The target is a DUF3310 domain-containing protein from Bifidobacterium.

Target sequence: MSDNVNHPKHYENGPFECVELTRLLSFDWGNVVKYCYRWQSKNGVEDLRKAFWYAKDATMRGMQFYCDLDCDGPHARPLLEHLAEIDWAGLSDVWKALAFGPRQKVLTVLVRKIAELENEKDGE

Its binding site is a helical surface where aromatic and aliphatic side chains lie among charged ones. The binder was a 68-residue minibinder.

Starting binder sequence: DDFDEADTSPEGQFRALLLVIRALARGDARRARRYFRAFQRRANPGFIEAVLDEALRALVREVRGEDQ

The predicted pose of the binder on its target:
Amino acid sequence: MSDNVNHPKHYENGPFECVELTRLLSFDWGNVVKYCYRWQSKNGVEDLRKAFWYAKDATMRGMQFYCDLDCDGPHARPLLEHLAEIDWAGLSDVWKALAFGPRQKVLTVLVRKIAELENEKDGE
Amino acid sequence: DDFDEADTSPEGQFRALLLVIRALARGDARRARRYFRAFQRRANPGFIEAVLDEALRALVREVRGEDQ
């Protein structure tokens, strides 16, 4: 049986447990990360739309990004930077926006990704 | 595209924004302006401001003929 290898699949569950990152973030921003982290193995593009809604809610309500002082940037940022470096879930631009801000940038980044996914179907 | 300009729901607003961004990526300023006007009519002003911070501000200036 021949095996046409496309991309090697690394880490079915990711480079670390998603909760290691989300526990460092506020509820809404944690949900943005959760849906972005898992979308390819879960509900696909629908999860990216859920991430968008959480990001919109967080932005409009002015929700802080980090959970508290003990969960601030020194602990969460390296994890986000790693996801960006490996292009985890194909969302490097999302991870960069979350790591470096402004975090509302995630809104347009997610819409662009969703638009690209729709266009890729057309372009076979 | 099947775009319902009368749809004022959050999903309709999301679709309008998606179509603006797709039109911009394709260089279609006319459609981008049309979709942006539909988005602008129905979206919360704070939300409009939140999504206008980079690529869309260039569109607004080009479409309105304003320079900044």

At the start, binder helix 1 ran from target Arg49, Phe52 and Trp53 across Val111, Ile114 and Ala115 to Glu118 and Asn119. Binder helix 3 met target Phe52, Lys56, Met60 and Leu107. Nothing here was measured: every structure was predicted, and every binding outcome was inferred from those predictions. Each candidate carried substitutions in the binder and was compared with its parent, the best design up to that point.

The first candidate, F47V, sharply decreased predicted affinity. In helix 3, binder Phe47 had rested against target Phe52, Lys56 and Met60, and with valine the binder could not be placed reliably. A short, branched side chain probably could not span the surface that the ring had covered.

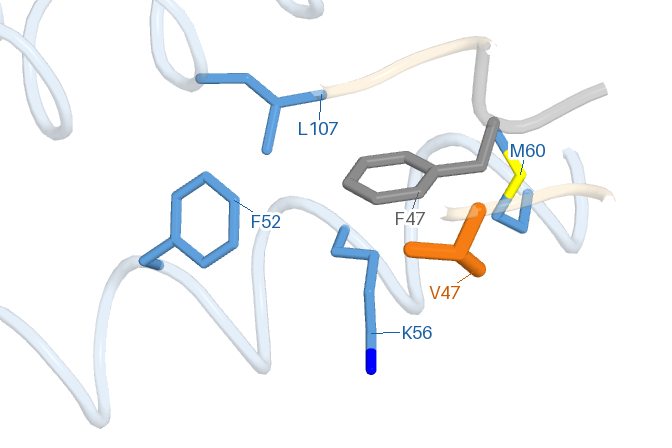
F47V is shown with the old side chain in gray, the new one in orange, and target Phe52, Lys56, Met60 and Leu107 in blue. Here and below, any dashes link polar atoms that lie close in one sampled model; the description keeps to bonds found in a majority of the models.

With I21E+R22E, computed binding went far down. In helix 1, binder Ile21 had packed against target Thr108, Val111 and Arg112, while binder Arg22 only grazed target Glu118 and Asn119. No dependable binding mode emerged. Burying a carboxylate at position 21 or placing one near target Glu118 could each have been costly.

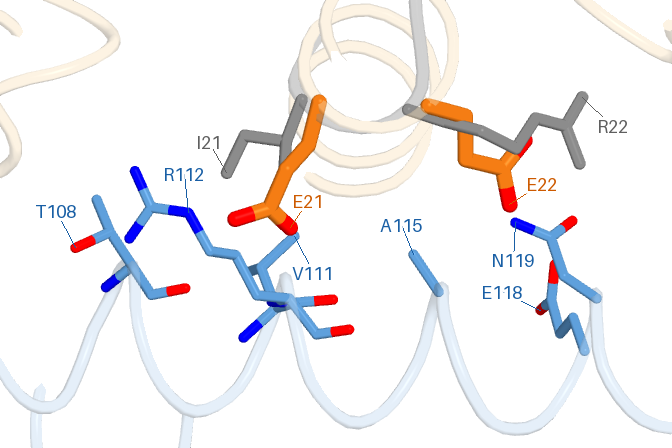
I21E+R22E is overlaid on the parent's pose, with target Thr108, Val111, Arg112, Ala115, Glu118 and Asn119.

L18W was predicted to destabilize the complex greatly. Binder Leu18, in helix 1, had fitted against target Val111, Ile114 and Ala115. The candidate's placement was uncertain, plausibly because an indole ring was too bulky for the space between the helices.

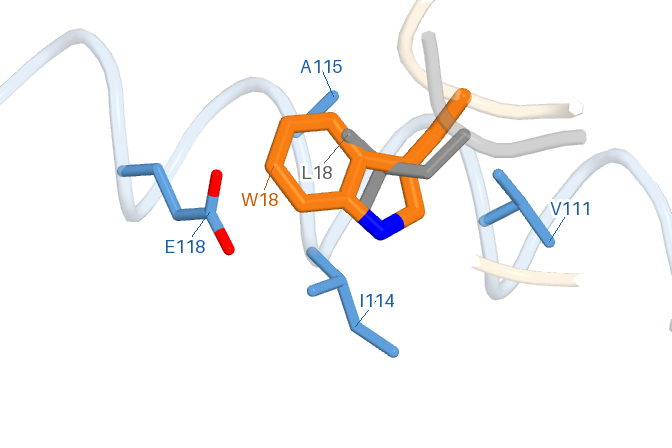
L18W is laid onto the parent's pose beside target Val111, Ile114, Ala115 and Glu118.

A6D left predicted affinity about the same and was not kept. Neither alanine nor aspartate at this binder loop position touched the target consistently. Elsewhere, binder Glu11 lost its salt bridge to target Arg49, and binder Arg15 came near that like charge, at no evident net cost.

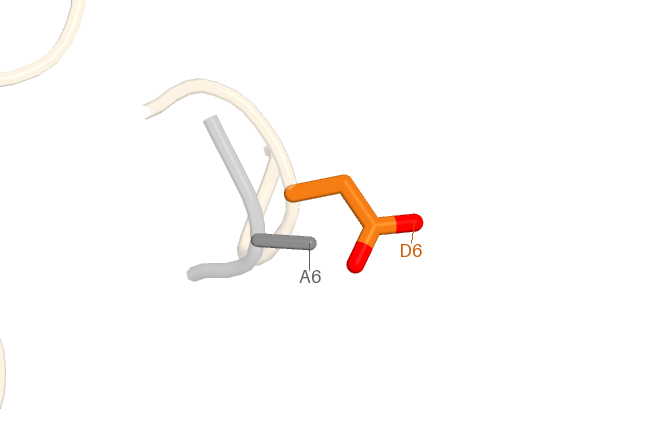
A6D is shown with no target residue close enough to draw.

The pair N44W+A50L was computed to be unfavorable. Binder Asn44, in a loop, had brushed target Met60, and binder Ala50, in helix 3, had lightly touched target Thr59, Gln104 and Leu107. The larger side chains gave no trustworthy complex, so those light contacts may not have meant spare room. Either substitution could have been responsible.

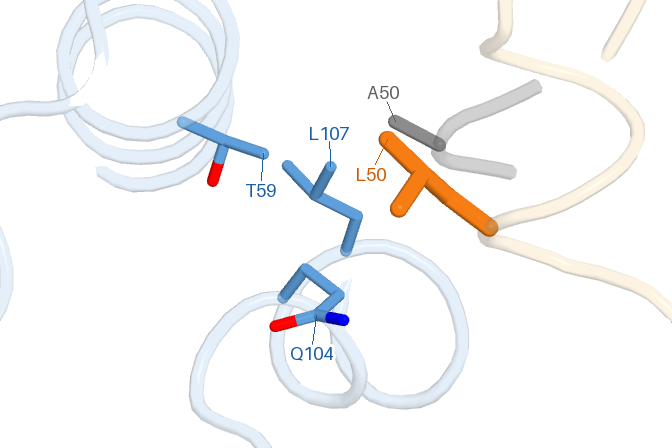
A50L appears with target Thr59, Gln104 and Leu107.

For F47L+A50T, predicted affinity decreased steeply. The model no longer settled on an arrangement. Leucine kept binder position 47 hydrophobic but lacked the flat ring that had met target Phe52, Lys56 and Met60. Together with F47V, this suggested that shape mattered, although binder Thr50, a poorer helix former than alanine, may have contributed.

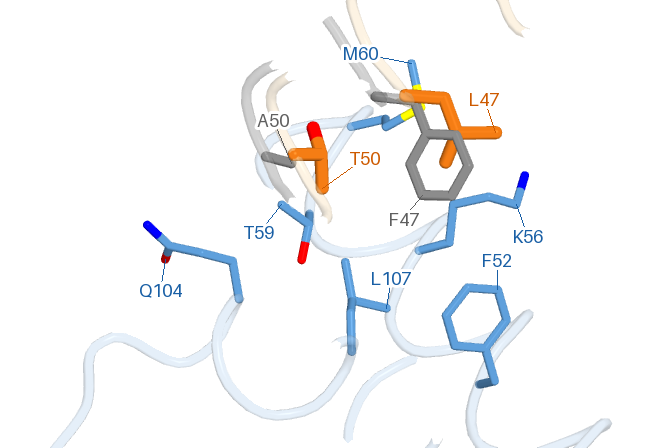
F47L+A50T is drawn with target Phe52, Lys56, Thr59, Met60, Gln104 and Leu107.

R22K+A25L increased predicted affinity, and this candidate became the parent. Where arginine had made only glancing contact, binder Lys22 packed against target Ala115, Glu118 and Asn119, with salt bridges to Glu118 and Asp122 and a backbone hydrogen bond to Asn119. Binder Leu25 reached target Ala115 and Glu116, whereas alanine had made no lasting contact. This end of helix 1 seemed to gain both charge pairing and packing, though binder Phe14 and Leu18 lost touch with target Val111.

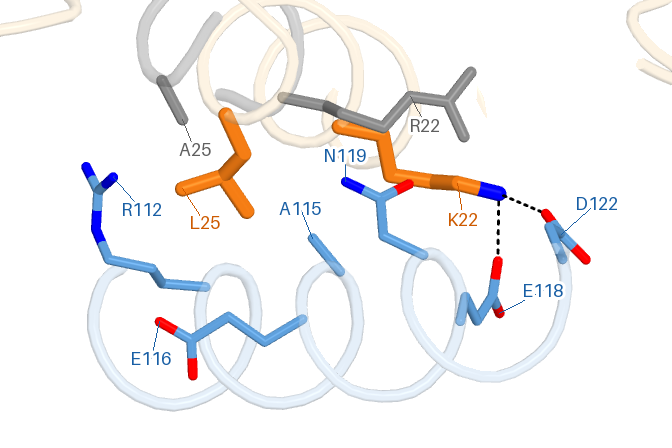
R22K+A25L is shown among target Arg112, Ala115, Glu116, Glu118, Asn119 and Asp122.

Computed binding went down with K22R, which restored arginine while retaining binder Leu25. Arginine kept the salt bridge to target Glu118 but lost the one to Asp122, along with the packing and backbone hydrogen bond. This isolated a contribution from lysine. Since both residues are positive, the difference probably lay in how the slimmer lysine fitted.

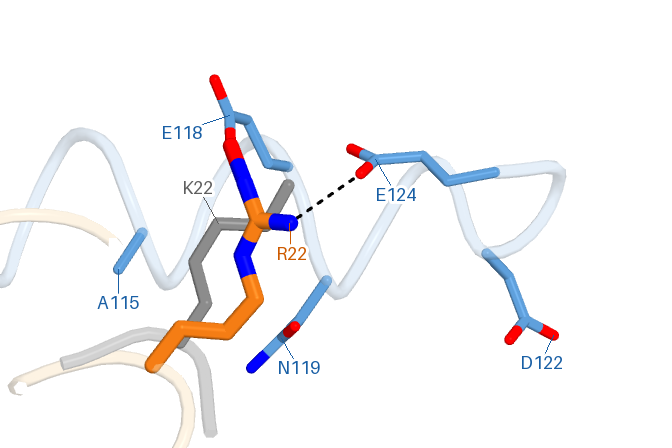
K22R appears beside target Ala115, Glu118, Asn119, Asp122 and Glu124.

F3I was computed to be roughly neutral, so the parent stayed. This binder loop position had no persistent target contact with either side chain, which likely explained the tolerance.

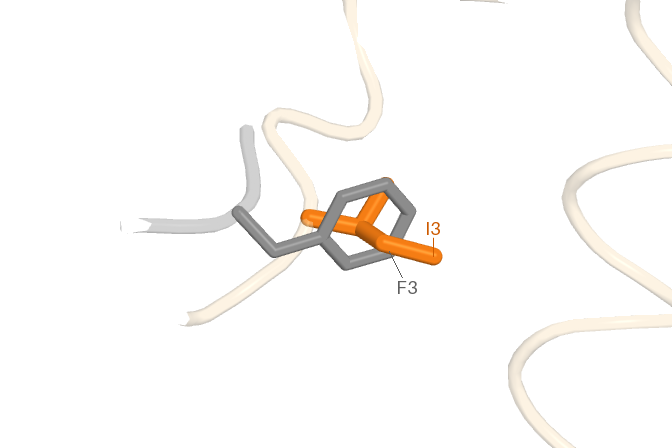
F3I is shown without target residues, as none lay near enough.

F14I+L18K was predicted to destabilize the complex severely. In helix 1, binder Phe14 had covered target Arg49, Phe52 and Trp53, and binder Leu18 had met target Ile114 and Ala115. The candidate could not be positioned with confidence. Losing the ring and putting a charge on a nonpolar patch were both plausible causes.

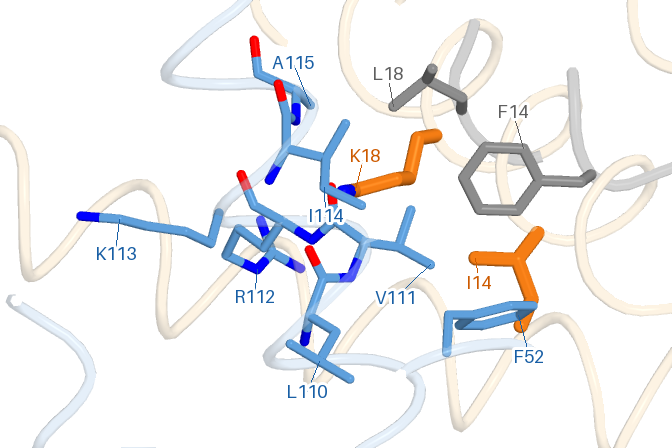
F14I+L18K is overlaid on the parent's pose, with target residues including Phe52, Val111, Ile114 and Ala115.

With F47Y, computed binding went up, and the substitution was carried forward. Binder Tyr47 still lay against target Phe52 and Lys56, though no longer Met60, and binder Phe14 and Leu18 regained target Val111. Tyrosine preserved the ring that valine and leucine lacked. No hydrogen bond from its hydroxyl to the target appeared, and some polar contacts were lost elsewhere, so the contacts explained the gain only partly.

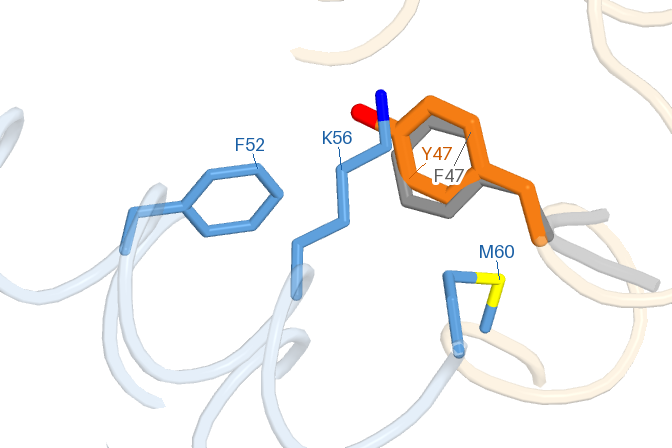
F47Y is drawn with target Phe52, Lys56 and Met60.

L18W+L52H brought a large decrease in predicted affinity. The packing of binder Leu18 against target Val111, Ile114 and Ala115 gave way to an unresolved binding mode. Binder Leu52, in a loop, had made no regular target contact. Tryptophan alone had been damaging earlier and probably sufficed here, leaving the effect of histidine unknown.

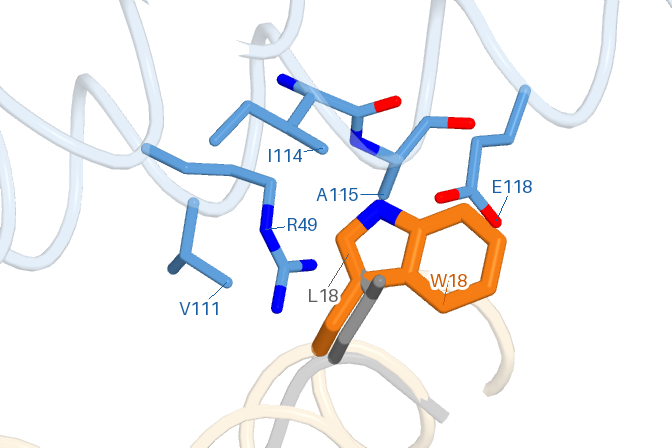
L18W is superimposed on the parent's pose with target Arg49, Val111, Ile114, Ala115 and Glu118.

The candidate I21N+Y47N was computed to be highly unfavorable. Binder Ile21 had contacted target Val111, Arg112 and Ala115, and binder Tyr47 had contacted target Phe52 and Lys56. No reliable complex was predicted, presumably because small polar amides removed nonpolar packing from helices 1 and 3 at once.

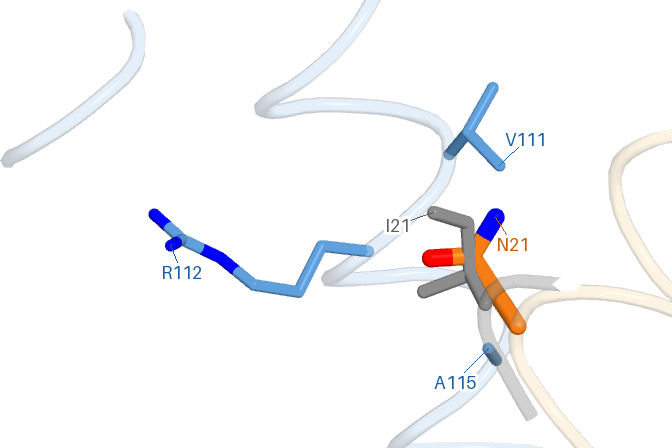
I21N appears with target Val111, Arg112 and Ala115.

After F14V, computed binding went down sharply. Binder Phe14 had spanned target Arg49, Phe52, Trp53 and Val111, and valine left the binder's position in doubt. This lone substitution showed that the position mattered in itself, probably because the ring could reach across both target helices.

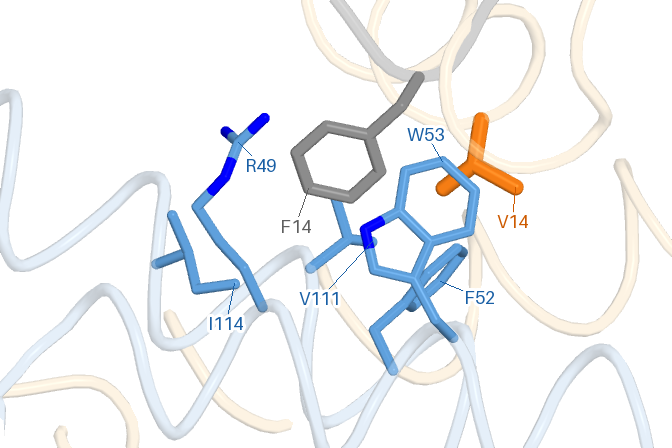
F14V is laid onto the parent's pose among target Arg49, Phe52, Trp53, Val111 and Ile114.

Predicted affinity hardly moved with L25I+R26K, and the pair was not retained. Binder Ile25 met target Ala115 and Glu116 just as leucine had. Next to it in helix 1, Lys26 only skimmed target Asn119, to which arginine had hydrogen bonded. This edge of the interface appeared to tolerate conservative substitutions.

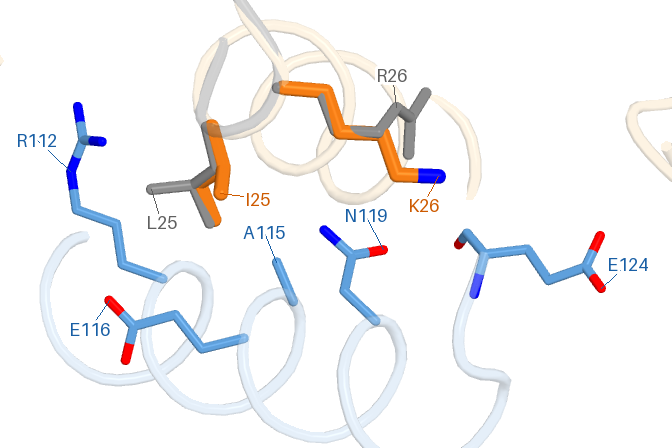
L25I+R26K is shown with target Arg112, Ala115, Glu116, Asn119 and Glu124.

L18G was predicted to destabilize the complex strongly. It removed the side chain that had lain against target Val111, Ile114 and Ala115, and no convincing placement remained. Glycine likely left a cavity and loosened helix 1. Taken with L18W, the result suggested a need for a medium-sized hydrophobic residue.

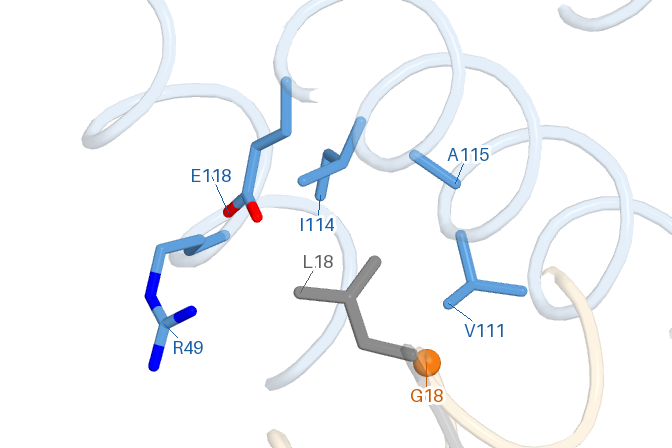
L18G is overlaid on the parent's pose beside target Arg49, Val111, Ile114, Ala115 and Glu118.

P10E+I21V was computed to be favorable and became the parent. Early in helix 1, binder Pro10 had simply leaned on target Trp53. Glutamate instead hydrogen bonded to Trp53 and formed a salt bridge with target Lys56, both natural partners for a carboxylate. Binder Val21 preserved the contacts with target Val111, Arg112 and Ala115, and the salt bridge from binder Glu11 to target Arg49 returned. The added polar contacts offered a likely explanation, but neither substitution was tried alone.

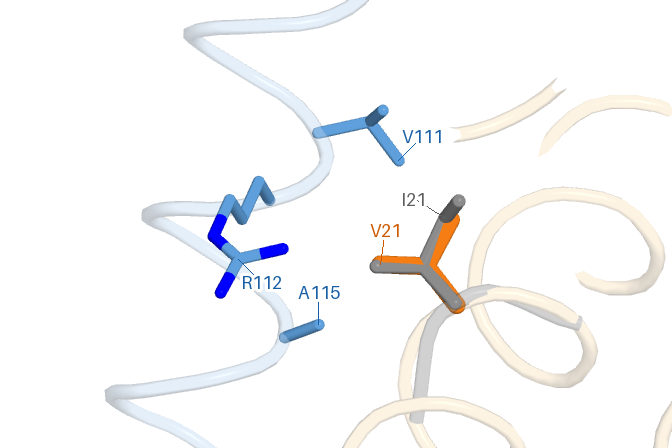
I21V is drawn with target Val111, Arg112 and Ala115.

With K22M+Y47W, predicted affinity decreased. Binder Met22 kept lysine's packing and backbone hydrogen bond but, being neutral, lost the salt bridges to target Glu118 and Asp122. Binder Trp47 touched target Lys56 but no longer Phe52. The missing charge, a poorer fit of the larger ring, or both could have accounted for the decline.

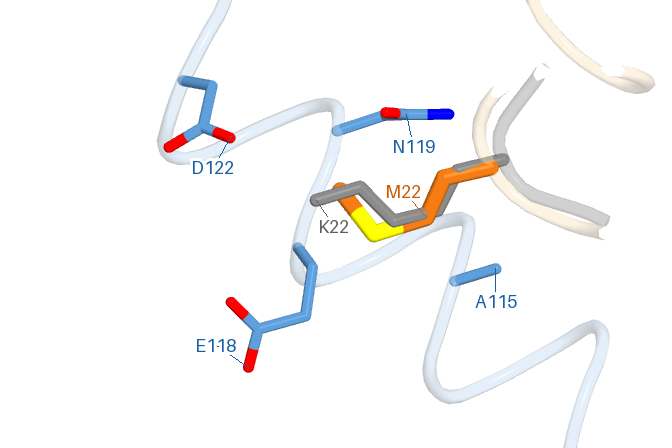
K22M appears among target Ala115, Glu118, Asn119 and Asp122.

N44A sent computed binding down and was not kept. Alanine in this binder loop gave up asparagine's faint contact with target Met60, while contacts elsewhere were both gained and lost. These shifts did not clearly explain the result. Asparagine may have helped shape the loop before helix 3, which would also fit the outcome of N44W+A50L.

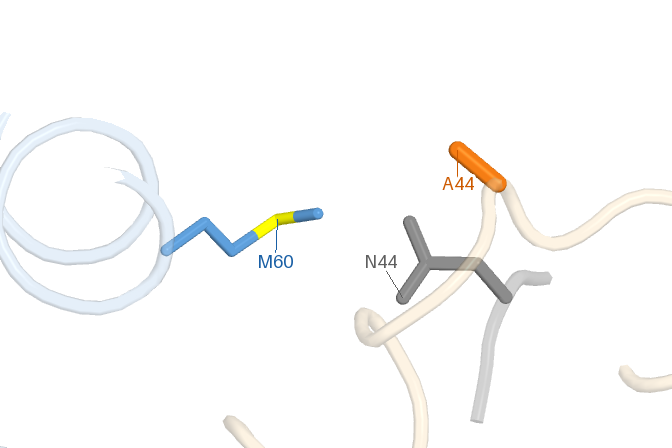
N44A is shown with target Met60.

The best design overall carried P10E+I21V+R22K+A25L+F47Y. Its predicted affinity was far higher than that of the starting binder, and its interface was modelled with confidence.

Final binder sequence: DDFDEADTSEEGQFRALLLVVKALLRGDARRARRYFRAFQRRANPGYIEAVLDEALRALVREVRGEDQ

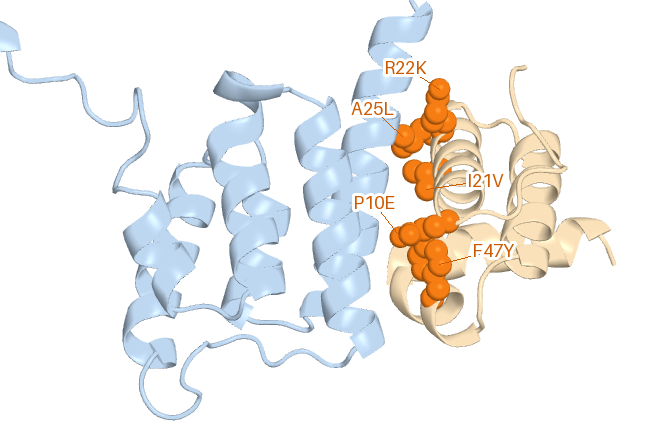
The whole final complex is shown with the target in pale blue, the binder in pale orange, and side chains that differ from the start as orange spheres.

Against this target, the predictions favored a closely fitted hydrophobic center. That meant phenylalanine at binder position 14 against target Arg49 and Phe52, and leucine at 18 against target Val111, Ile114 and Ala115. Binder position 21 suited valine or isoleucine, and position 47 suited tyrosine, ahead of phenylalanine, against target Phe52 and Lys56. Binder Leu17 and Val51 added packing but were never varied.

Around that center, the predictions favored complementary charges. Binder Glu10 and Glu11 faced target Lys56 and Arg49, while binder Arg15 and Lys22 faced target Glu118, with the lysine also reaching Asp122. Leucine and isoleucine both served at binder position 25, Asn44 was best left in place, and the substitutions at loop positions 3 and 6 made little difference. The predictions disfavored small aliphatic replacements for the binder's rings at 14 and 47, tryptophan or glycine at 18, and arginine at 22. Candidates with charged or polar amide side chains in the hydrophobic center also fared badly, although that evidence came only from paired substitutions.